The target was an NADH:ubiquinone oxidoreductase 30kDa subunit domain-containing protein from Atribacterota.

Target sequence: MEYMKPDEIVELFKKKLKKSAIIDNKIETKTAGIKKNSYNIIRLQINSEDLKDAVKLLSTLHFPHLAIISGNDVGEEIELIYHFSIYYGEKFKEISIDLVIHLSKEDLRIPTITDLIPGAQVTEREMKEMMGIIFEGLPDLPNLFLPRDFSKNIYPFRKDEKGIYPLSENGNYVGNNIVKKEEVKKVE

Starting minibinder: HYYYYYEELKKDFKKIIGKKIDSEDDVLFFSVAIDRVLIQKKKGEDNESLKKQVGVLVKAGEERFKITFDEFQEVIDKVLKPYGLFDFLQ

Computed backbone of the complex, before any changes:
Amino acid sequence: MEYMKPDEIVELFKKKLKKSAIIDNKIETKTAGIKKNSYNIIRLQINSEDLKDAVKLLSTLHFPHLAIISGNDVGEEIELIYHFSIYYGEKFKEISIDLVIHLSKEDLRIPTITDLIPGAQVTEREMKEMMGIIFEGLPDLPNLFLPRDFSKNIYPFRKDEKGIYPLSENGNYVGNNIVKKEEVKKVE
Amino acid sequence: HYYYYYEELKKDFKKIIGKKIDSEDDVLFFSVAIDRVLIQKKKGEDNESLKKQVGVLVKAGEERFKITFDEFQEVIDKVLKPYGLFDFLQ
């Protein structure tokens, strides 16, 4: 397996994917860990329908490690970031690959990647429960994180009205009852 | 990656809390919560949003595992300590 530099990887993705697949790209250098070692992050904003082809292409370089899928509520959209890495296991060669996808809150569907990356299931289930993402092809499994009887229309990671729940003064979740904050409100 | 955390976390959970975790889903819960802190903090993501999301995960874990918030915090802090993230949720 031949090592590709970050800018070469970006050019490969531009060449091999559909012309419209890559909306934006960026290469960052970050420091991390106790010794502040440098590493590179490739950020590729892609369309949701191109996700599986992007993962397949990434897999031709090195079998990618998916750490998590993160989600941000950015208003009218949810931003999903698939945090991949390649060339792991060799000192100072690891490259982070972030696949960034924006989904309209009016259509939160995206294909599962569990057929390509079996370990993705757990973090897909998290995004389903916490953000309301619909992973097409993912089995309908019981809640992994939230209580099994948790309200189906509450998504705690959201910033809109569906994400409202009681929090402590420090942002920690307070109690087991979302309604308790309303019971203690005063005259406004 | 989650497979490796699953076996290691299962041992650490038992050592720290004195409770045996028999469910794969329970161990995977901890691994995702830990990975979220490690990855998003390392990449400089918004600290207030990350803190809220981790707080939700910790509270859900309290209900699921029927342990106190302090016990859950102890597990997370000890697992996160090698990465310099001790007391993250305080």
């Amino acid at each position: 397996m031949e090592y590709m530099k970050p800018d070469e990887i970006v050019e490969l993705f531009k060449k091999k994917l559909k012309k419209s697949a890559i909306i934006d790209n960026k290469i960052e250098t970050k420091t991390a860990g106790i010794k502040k070692n440098s590493y590179n992050i490739i950020r590729l904003q892609i369309n949701s329908e191109d996700l599986k082809d992007a993962v397949k292409l990434l897999s031709t370089l090195h079998f990618p490690h998916l750490a998590i899928i993160s989600g941000n509520d950015v208003g009218e959209e949810i931003e999903l970031i698939y945090h991949f890495s390649i060339y792991y296991g060799e000192k100072f060669k690891e490259i982070s690959i972030d696949l960034v996808i924006h989904l309209s809150k009016e259509d939160l569907r995206i294909p599962t990647i569990t057929d390509l990356i079996p370990g993705a299931q757990v973090t897909e289930r998290e995004m389903k429960e916490m953000m309301g993402i619909i992973f097409e092809g993912l089995p309908d499994l019981p809640n992994l994180f939230l209580p099994r009887d948790f309200s189906k229309n509450i998504y705690p990671f959201r910033k809109d009205e569906k994400g409202i729940y009681p929090l402590s003064e420090n942002g920690n979740y307070v109690g087991n009852n979302i309604v308790k904050k309303e019971e203690v409100k005063k005259v406004e | 990656h989650y497979y490796y955390y699953y076996e290691e976390l299962k041992k650490d959970f038992k050592k720290i809390i004195g409770k045996k975790i028999d469910s794969e889903d329970d161990v995977l819960f901890f691994s995702v919560a830990i990975d979220r802190v490690l990855i998003q903090k390392k990449k400089g993501e918004d600290n207030e949003s990350l803190k809220k999301q981790v707080g939700v995960l910790v509270k859900a874990g309290e209900e699921r595992f029927k342990i106190t918030f302090d016990e859950f915090q102890e597990v997370i802090d000890k697992v996160l300590k090698p990465y310099g993230l001790f007391d993250f949720l305080q």

All structures and binding outcomes here were computed by a prediction model, not measured.

## Round 1: Arg36, Lys59

The binder first received histidine in place of Arg36 and alanine in place of Lys59, a pair predicted to be strongly deleterious. Arg36, on helix 2, had formed a salt bridge with target Glu126 and a hydrogen bond to the Ile69 backbone. Losing these may have mattered, but the variant could not be placed reliably.

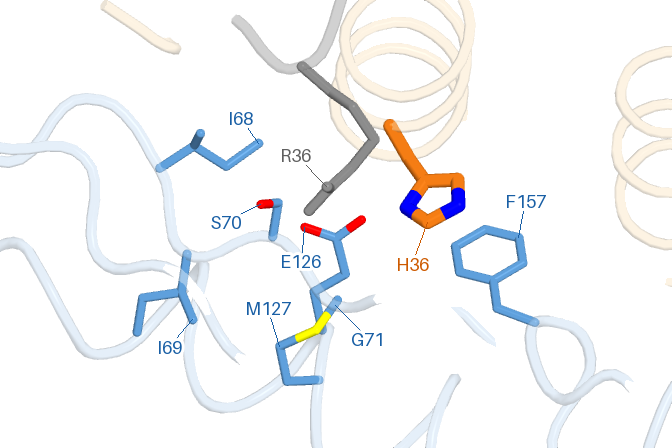
Histidine (orange) in place of Arg36 (gray), with target residues including Ile69 and Glu126 in blue. Here and below, any dashes link polar atoms that lie close in one sampled model; the description keeps to bonds found in a majority of the models.

## Round 2: Lys52, Gln53, Asp87

Arginine in place of Lys52, serine in place of Gln53 and arginine in place of Asp87 were disfavored by the calculation. From helix 3, Lys52 and Gln53 had hydrogen-bonded to the target backbone at Arg158 and Gly71. The new binding mode was uncertain, leaving the cause open.

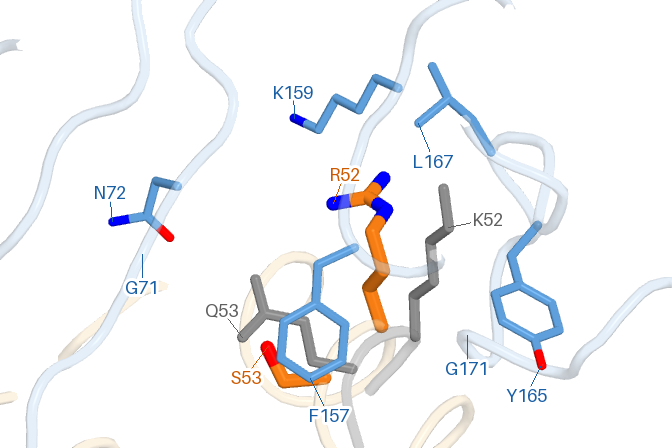
Arginine and serine in place of Lys52 and Gln53, with target Gly71 and Phe157.

## Round 3: Tyr2, Phe69, Leu89

Glutamate in place of Tyr2, tryptophan in place of Phe69 and arginine in place of Leu89 were predicted to be neutral. The binder shifted and its Glu2 hydrogen-bonded to target His65, while the other two made no lasting contact. The starting design remained the incumbent.

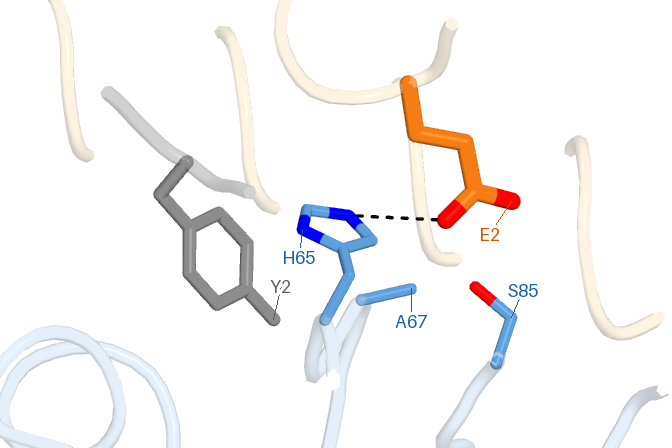
Glutamate in place of Tyr2, with target His65 and the old binder superimposed on the new pose.

## Round 4: Lys43, Lys59

Histidine in place of Lys43, with alanine in place of Lys59, was favored by the calculation and became the incumbent. His43, on helix 2, traded a salt bridge to target Asp98 for a hydrogen bond and packed against His83. Ala59 met target Tyr173, and the repositioned binder gained contacts with target Ala67, Asn72 and Phe92. Either edit could have improved the fit.

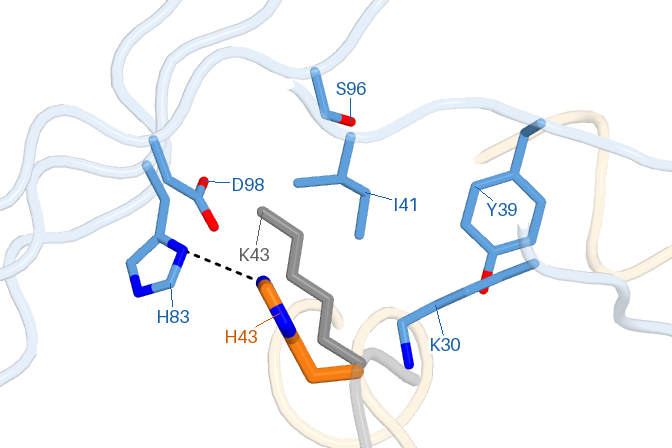
Histidine in place of Lys43, with target Ile41, His83 and Asp98.

## Round 5: Leu28, Lys42

Phenylalanine in place of both Leu28 and Lys42 was predicted to be deleterious. On helix 2, position 28 kept target Val122 but lost Leu144. Lys42 had made a salt bridge to target Glu94 and a hydrogen bond to Ser96. A phenyl ring could supply neither, which plausibly contributed.

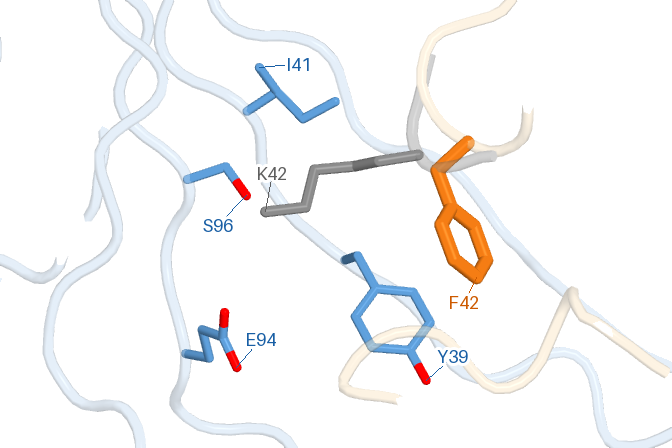
Phenylalanine in place of Lys42, with target Tyr39, Glu94 and Ser96.

## Round 6: Asp25, Val32

Asparagine in place of Asp25 and isoleucine in place of Val32, both on helix 2, were strongly disfavored by the calculation. Position 25 still touched target Leu144, and Ile32 added target Thr123 and Glu126. However, the binder moved and lost contacts with target Ser38, Asn72 and Phe92, perhaps outweighing that gain.

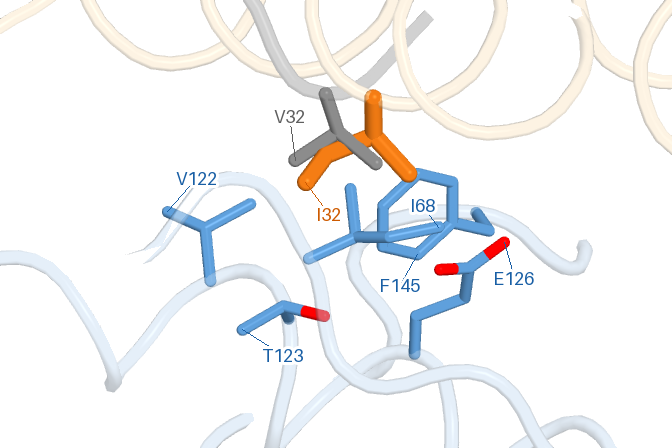
Isoleucine in place of Val32, with target Val122, Thr123 and Phe145.

## Round 7: Val32, Lys41

Next came methionine in place of Val32 and leucine in place of Lys41, which the calculation disfavored. The longer Met32 reached target Ile68 but left Val122, and Leu41 found no steady partner. Binder His43 also lost its packing against target His83, suggesting a poorer seating of helix 2.

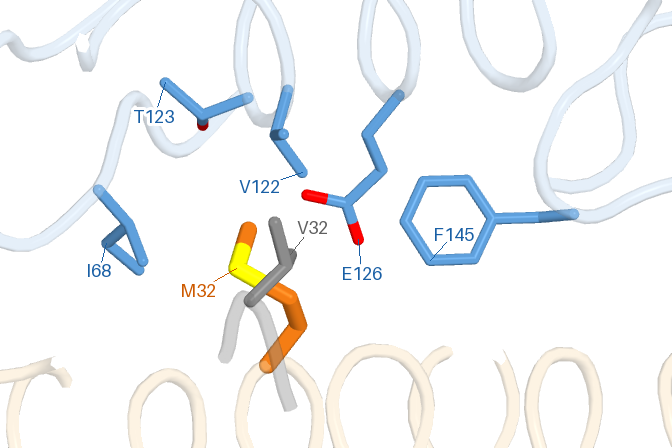
Methionine in place of Val32, with target Ile68, Val122 and Phe145.

## Round 8: Gln53, Arg64

Methionine in place of Gln53 and glutamine in place of Arg64 were predicted to be highly deleterious. The original residues had tied helix 3 to the target backbone at Gly71 and Leu144. Without a trustworthy new pose, neither edit could be singled out.

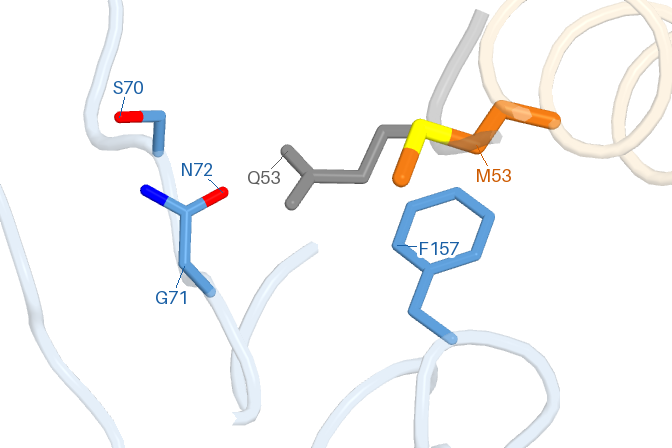
Methionine in place of Gln53, with target Gly71 and Phe157.

## Round 9: Arg36, Lys52, Gln53

Histidine in place of Arg36, arginine in place of Lys52 and alanine in place of Gln53 were predicted to be beneficial and were carried forward. Arg52, with several hydrogen-bond donors, engaged the target backbone at Pro156, Arg158 and Ile164, where lysine had reached only Arg158. His36 hydrogen-bonded to target Glu126, and Ala53 kept target Phe157 while losing Gly71. His36 and Arg52 had both appeared in disfavored variants, so their value apparently depended on context.

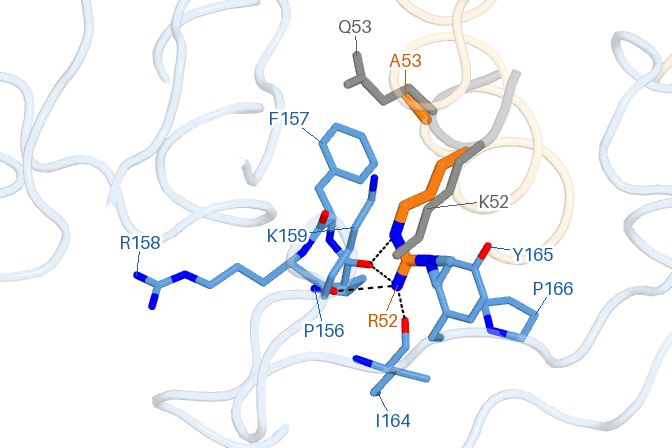
Arginine and alanine in place of Lys52 and Gln53, with target Pro156, Phe157, Arg158 and Ile164.

## Round 10: Asp35, Phe69

Serine in place of Asp35 and alanine in place of Phe69 were heavily disfavored by the calculation. Asp35, on helix 2, had rested against target Ala67, while Phe69, on helix 4, only grazed target Asn176. Removing a large ring might have disturbed the binder's fold, but no dependable pose emerged to explain the result.

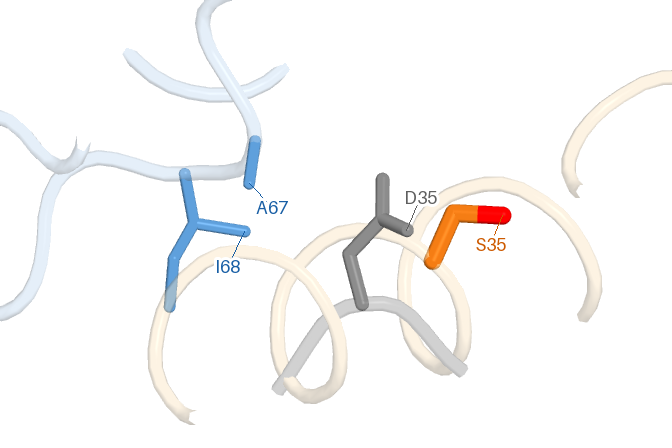
Serine in place of Asp35, superimposed on the earlier pose, with target Ala67 and Ile68.

## Round 11: Leu57, Gln73

With serine in place of Leu57 and asparagine in place of Gln73, the predicted effect was deleterious. Leu57, on helix 3, had packed against target Phe145, whereas the small, polar serine merely brushed Glu126. Position 73 had no steady contact either way, making lost hydrophobic packing the likelier cause.

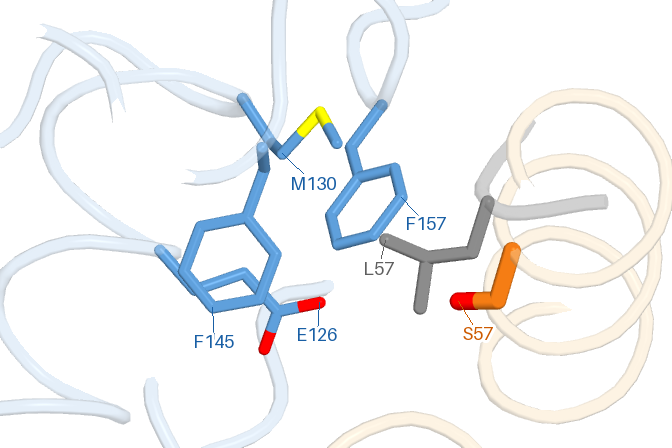
Serine in place of Leu57, with target Glu126 and Phe145.

## Round 12: Ile39, Glu62

Methionine in place of Ile39 and asparagine in place of Glu62 were predicted to be strongly deleterious. Ile39, on helix 2, had nestled against target Ala67, Ile68 and His83, while Glu62 had no regular partner. That patch may prefer a compact, branched side chain, although the variant's placement was unresolved.

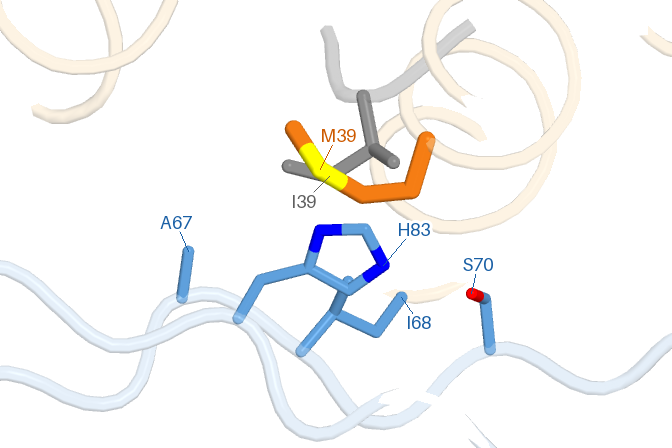
Methionine in place of Ile39, with target Ala67, Ile68 and His83.

## Round 13: Ala60, Glu62

Leucine in place of Ala60 and methionine in place of Glu62 were favored by the calculation, giving a new incumbent. Alanine had scarcely reached target Phe145, but leucine extended from helix 3 onto target Met130 and Leu146. Met62 made no stable contact, so covering this hydrophobic patch was the more plausible source of the gain.

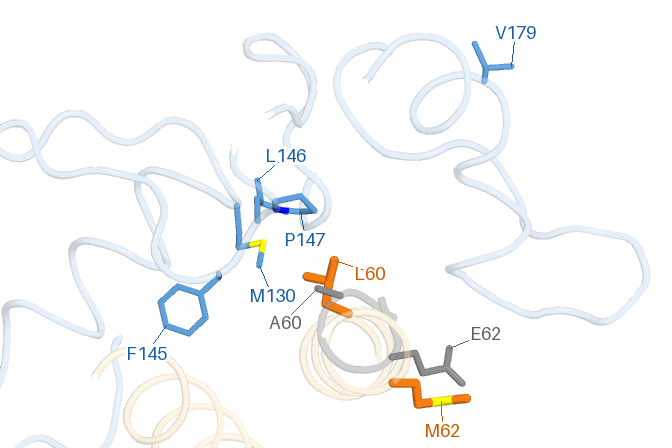
Leucine and methionine in place of Ala60 and Glu62, with target Met130 and Leu146.

## Round 14: Ala53, Phe86

Lysine in place of Ala53 and methionine in place of Phe86 were strongly disfavored by the calculation. Lys53 added hydrogen bonds to target Gly71 and Asn72, and position 86 stayed unengaged. Meanwhile, binder Lys42 lost target Ile41 and Ser96, so accommodating the edits may have cost more than the new bonds offered.

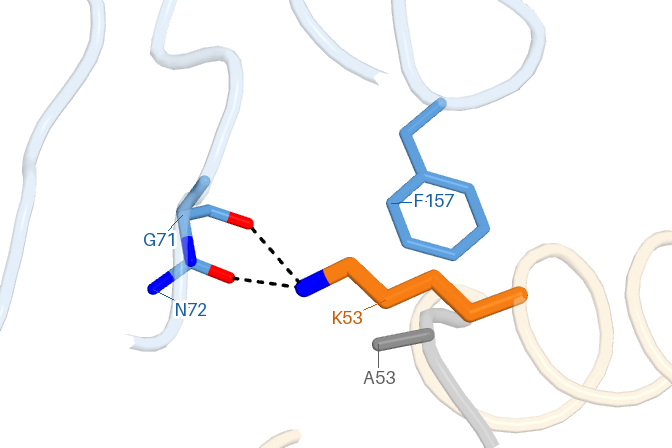
Lysine in place of Ala53, with target Gly71, Asn72 and Phe157.

## Round 15: Asp25, Val32

Glutamate in place of Asp25 and isoleucine in place of Val32 were predicted to be neutral, and the incumbent stayed. Glu25 retained target Leu144, while Ile32 exchanged target Glu126 for Thr123. The contrast with round 6 could reflect keeping a negative charge at position 25, but the incumbent had changed too.

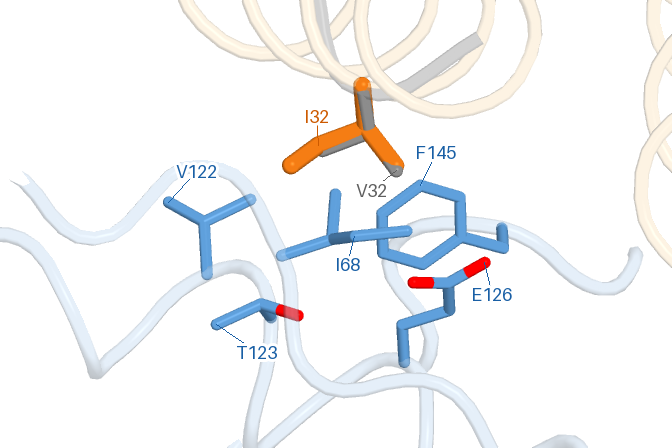
Isoleucine in place of Val32, with target Thr123, Glu126 and Phe145.

## Round 16: Arg52, Leu57, Lys66

Tryptophan in place of Arg52, arginine in place of Leu57 and tyrosine in place of Lys66 were predicted to be highly deleterious. Trp52 lost hydrogen bonds to target Arg158 and Tyr173, and Arg57 traded packing against target Phe157 for a salt bridge to Glu126. Loop position 66 remained unengaged. The new charge pair apparently did not offset the losses.

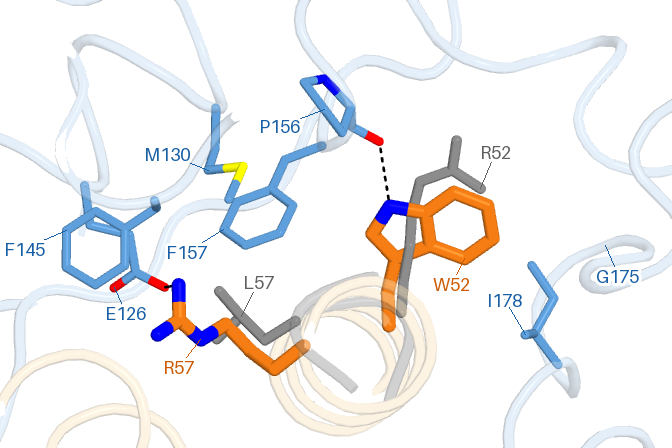
Tryptophan and arginine in place of Arg52 and Leu57, with target Glu126, Pro156 and Phe157.

## Round 17: Ala53, Phe86

Glutamate in place of Ala53 and tyrosine in place of Phe86 were predicted to be beneficial and were kept. Glu53 packed against target Ser70 and Phe157 and hydrogen-bonded to the Gly71 backbone. Tyr86 had no steady partner, but binder Lys42 gained a salt bridge to target Glu94. Lysine at position 53 had also reached Gly71, so that bond alone did not explain the outcome.

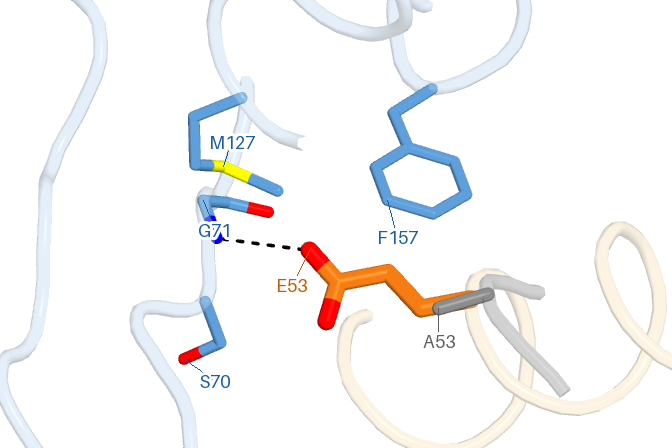
Glutamate in place of Ala53, with target Ser70, Gly71 and Phe157.

## What the predictions favored

The round 17 design was the best overall, strongly favored by the calculation over the start. It carried His36, His43, Arg52, Glu53, Ala59, Leu60, Met62 and Tyr86.

Final sequence: HYYYYYEELKKDFKKIIGKKIDSEDDVLFFSVAIDHVLIQKKHGEDNESLKREVGVLVALGMERFKITFDEFQEVIDKVLKPYGLYDFLQ

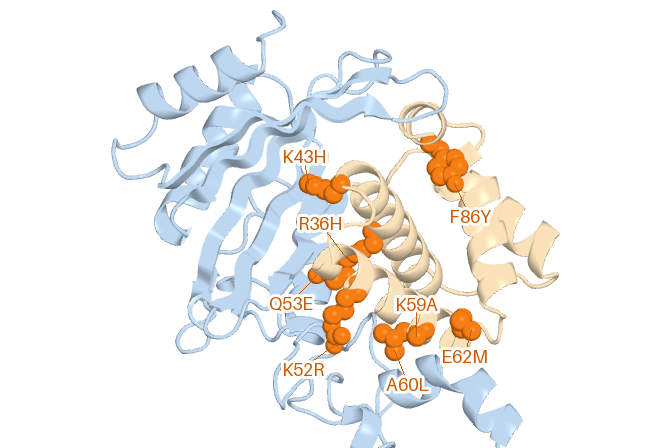
The final complex, with the target pale blue, the binder pale orange and side chains differing from the start as orange spheres.

On binder helix 2, the predictions favored aliphatic residues at 28, 32 and 39, against target Val122, Phe145 and Ile68 respectively. Beside them sat polar partners: His36 for target Glu126, Lys42 for target Glu94 and Ser96, and His43 for target Asp98.

On helix 3, they favored leucines at 57 and 60 over target Phe157, Met130 and Leu146, with binder Arg52, Glu53 and Arg64 hydrogen-bonding to the target's backbone.

Because edits always came in groups, the warnings were tentative. The predictions argued for avoiding aromatics at binder positions 28, 42 and 52, methionine at 32, 39 and 53, lysine at 53, polar residues at 57, and shorter side chains at 35 and 64.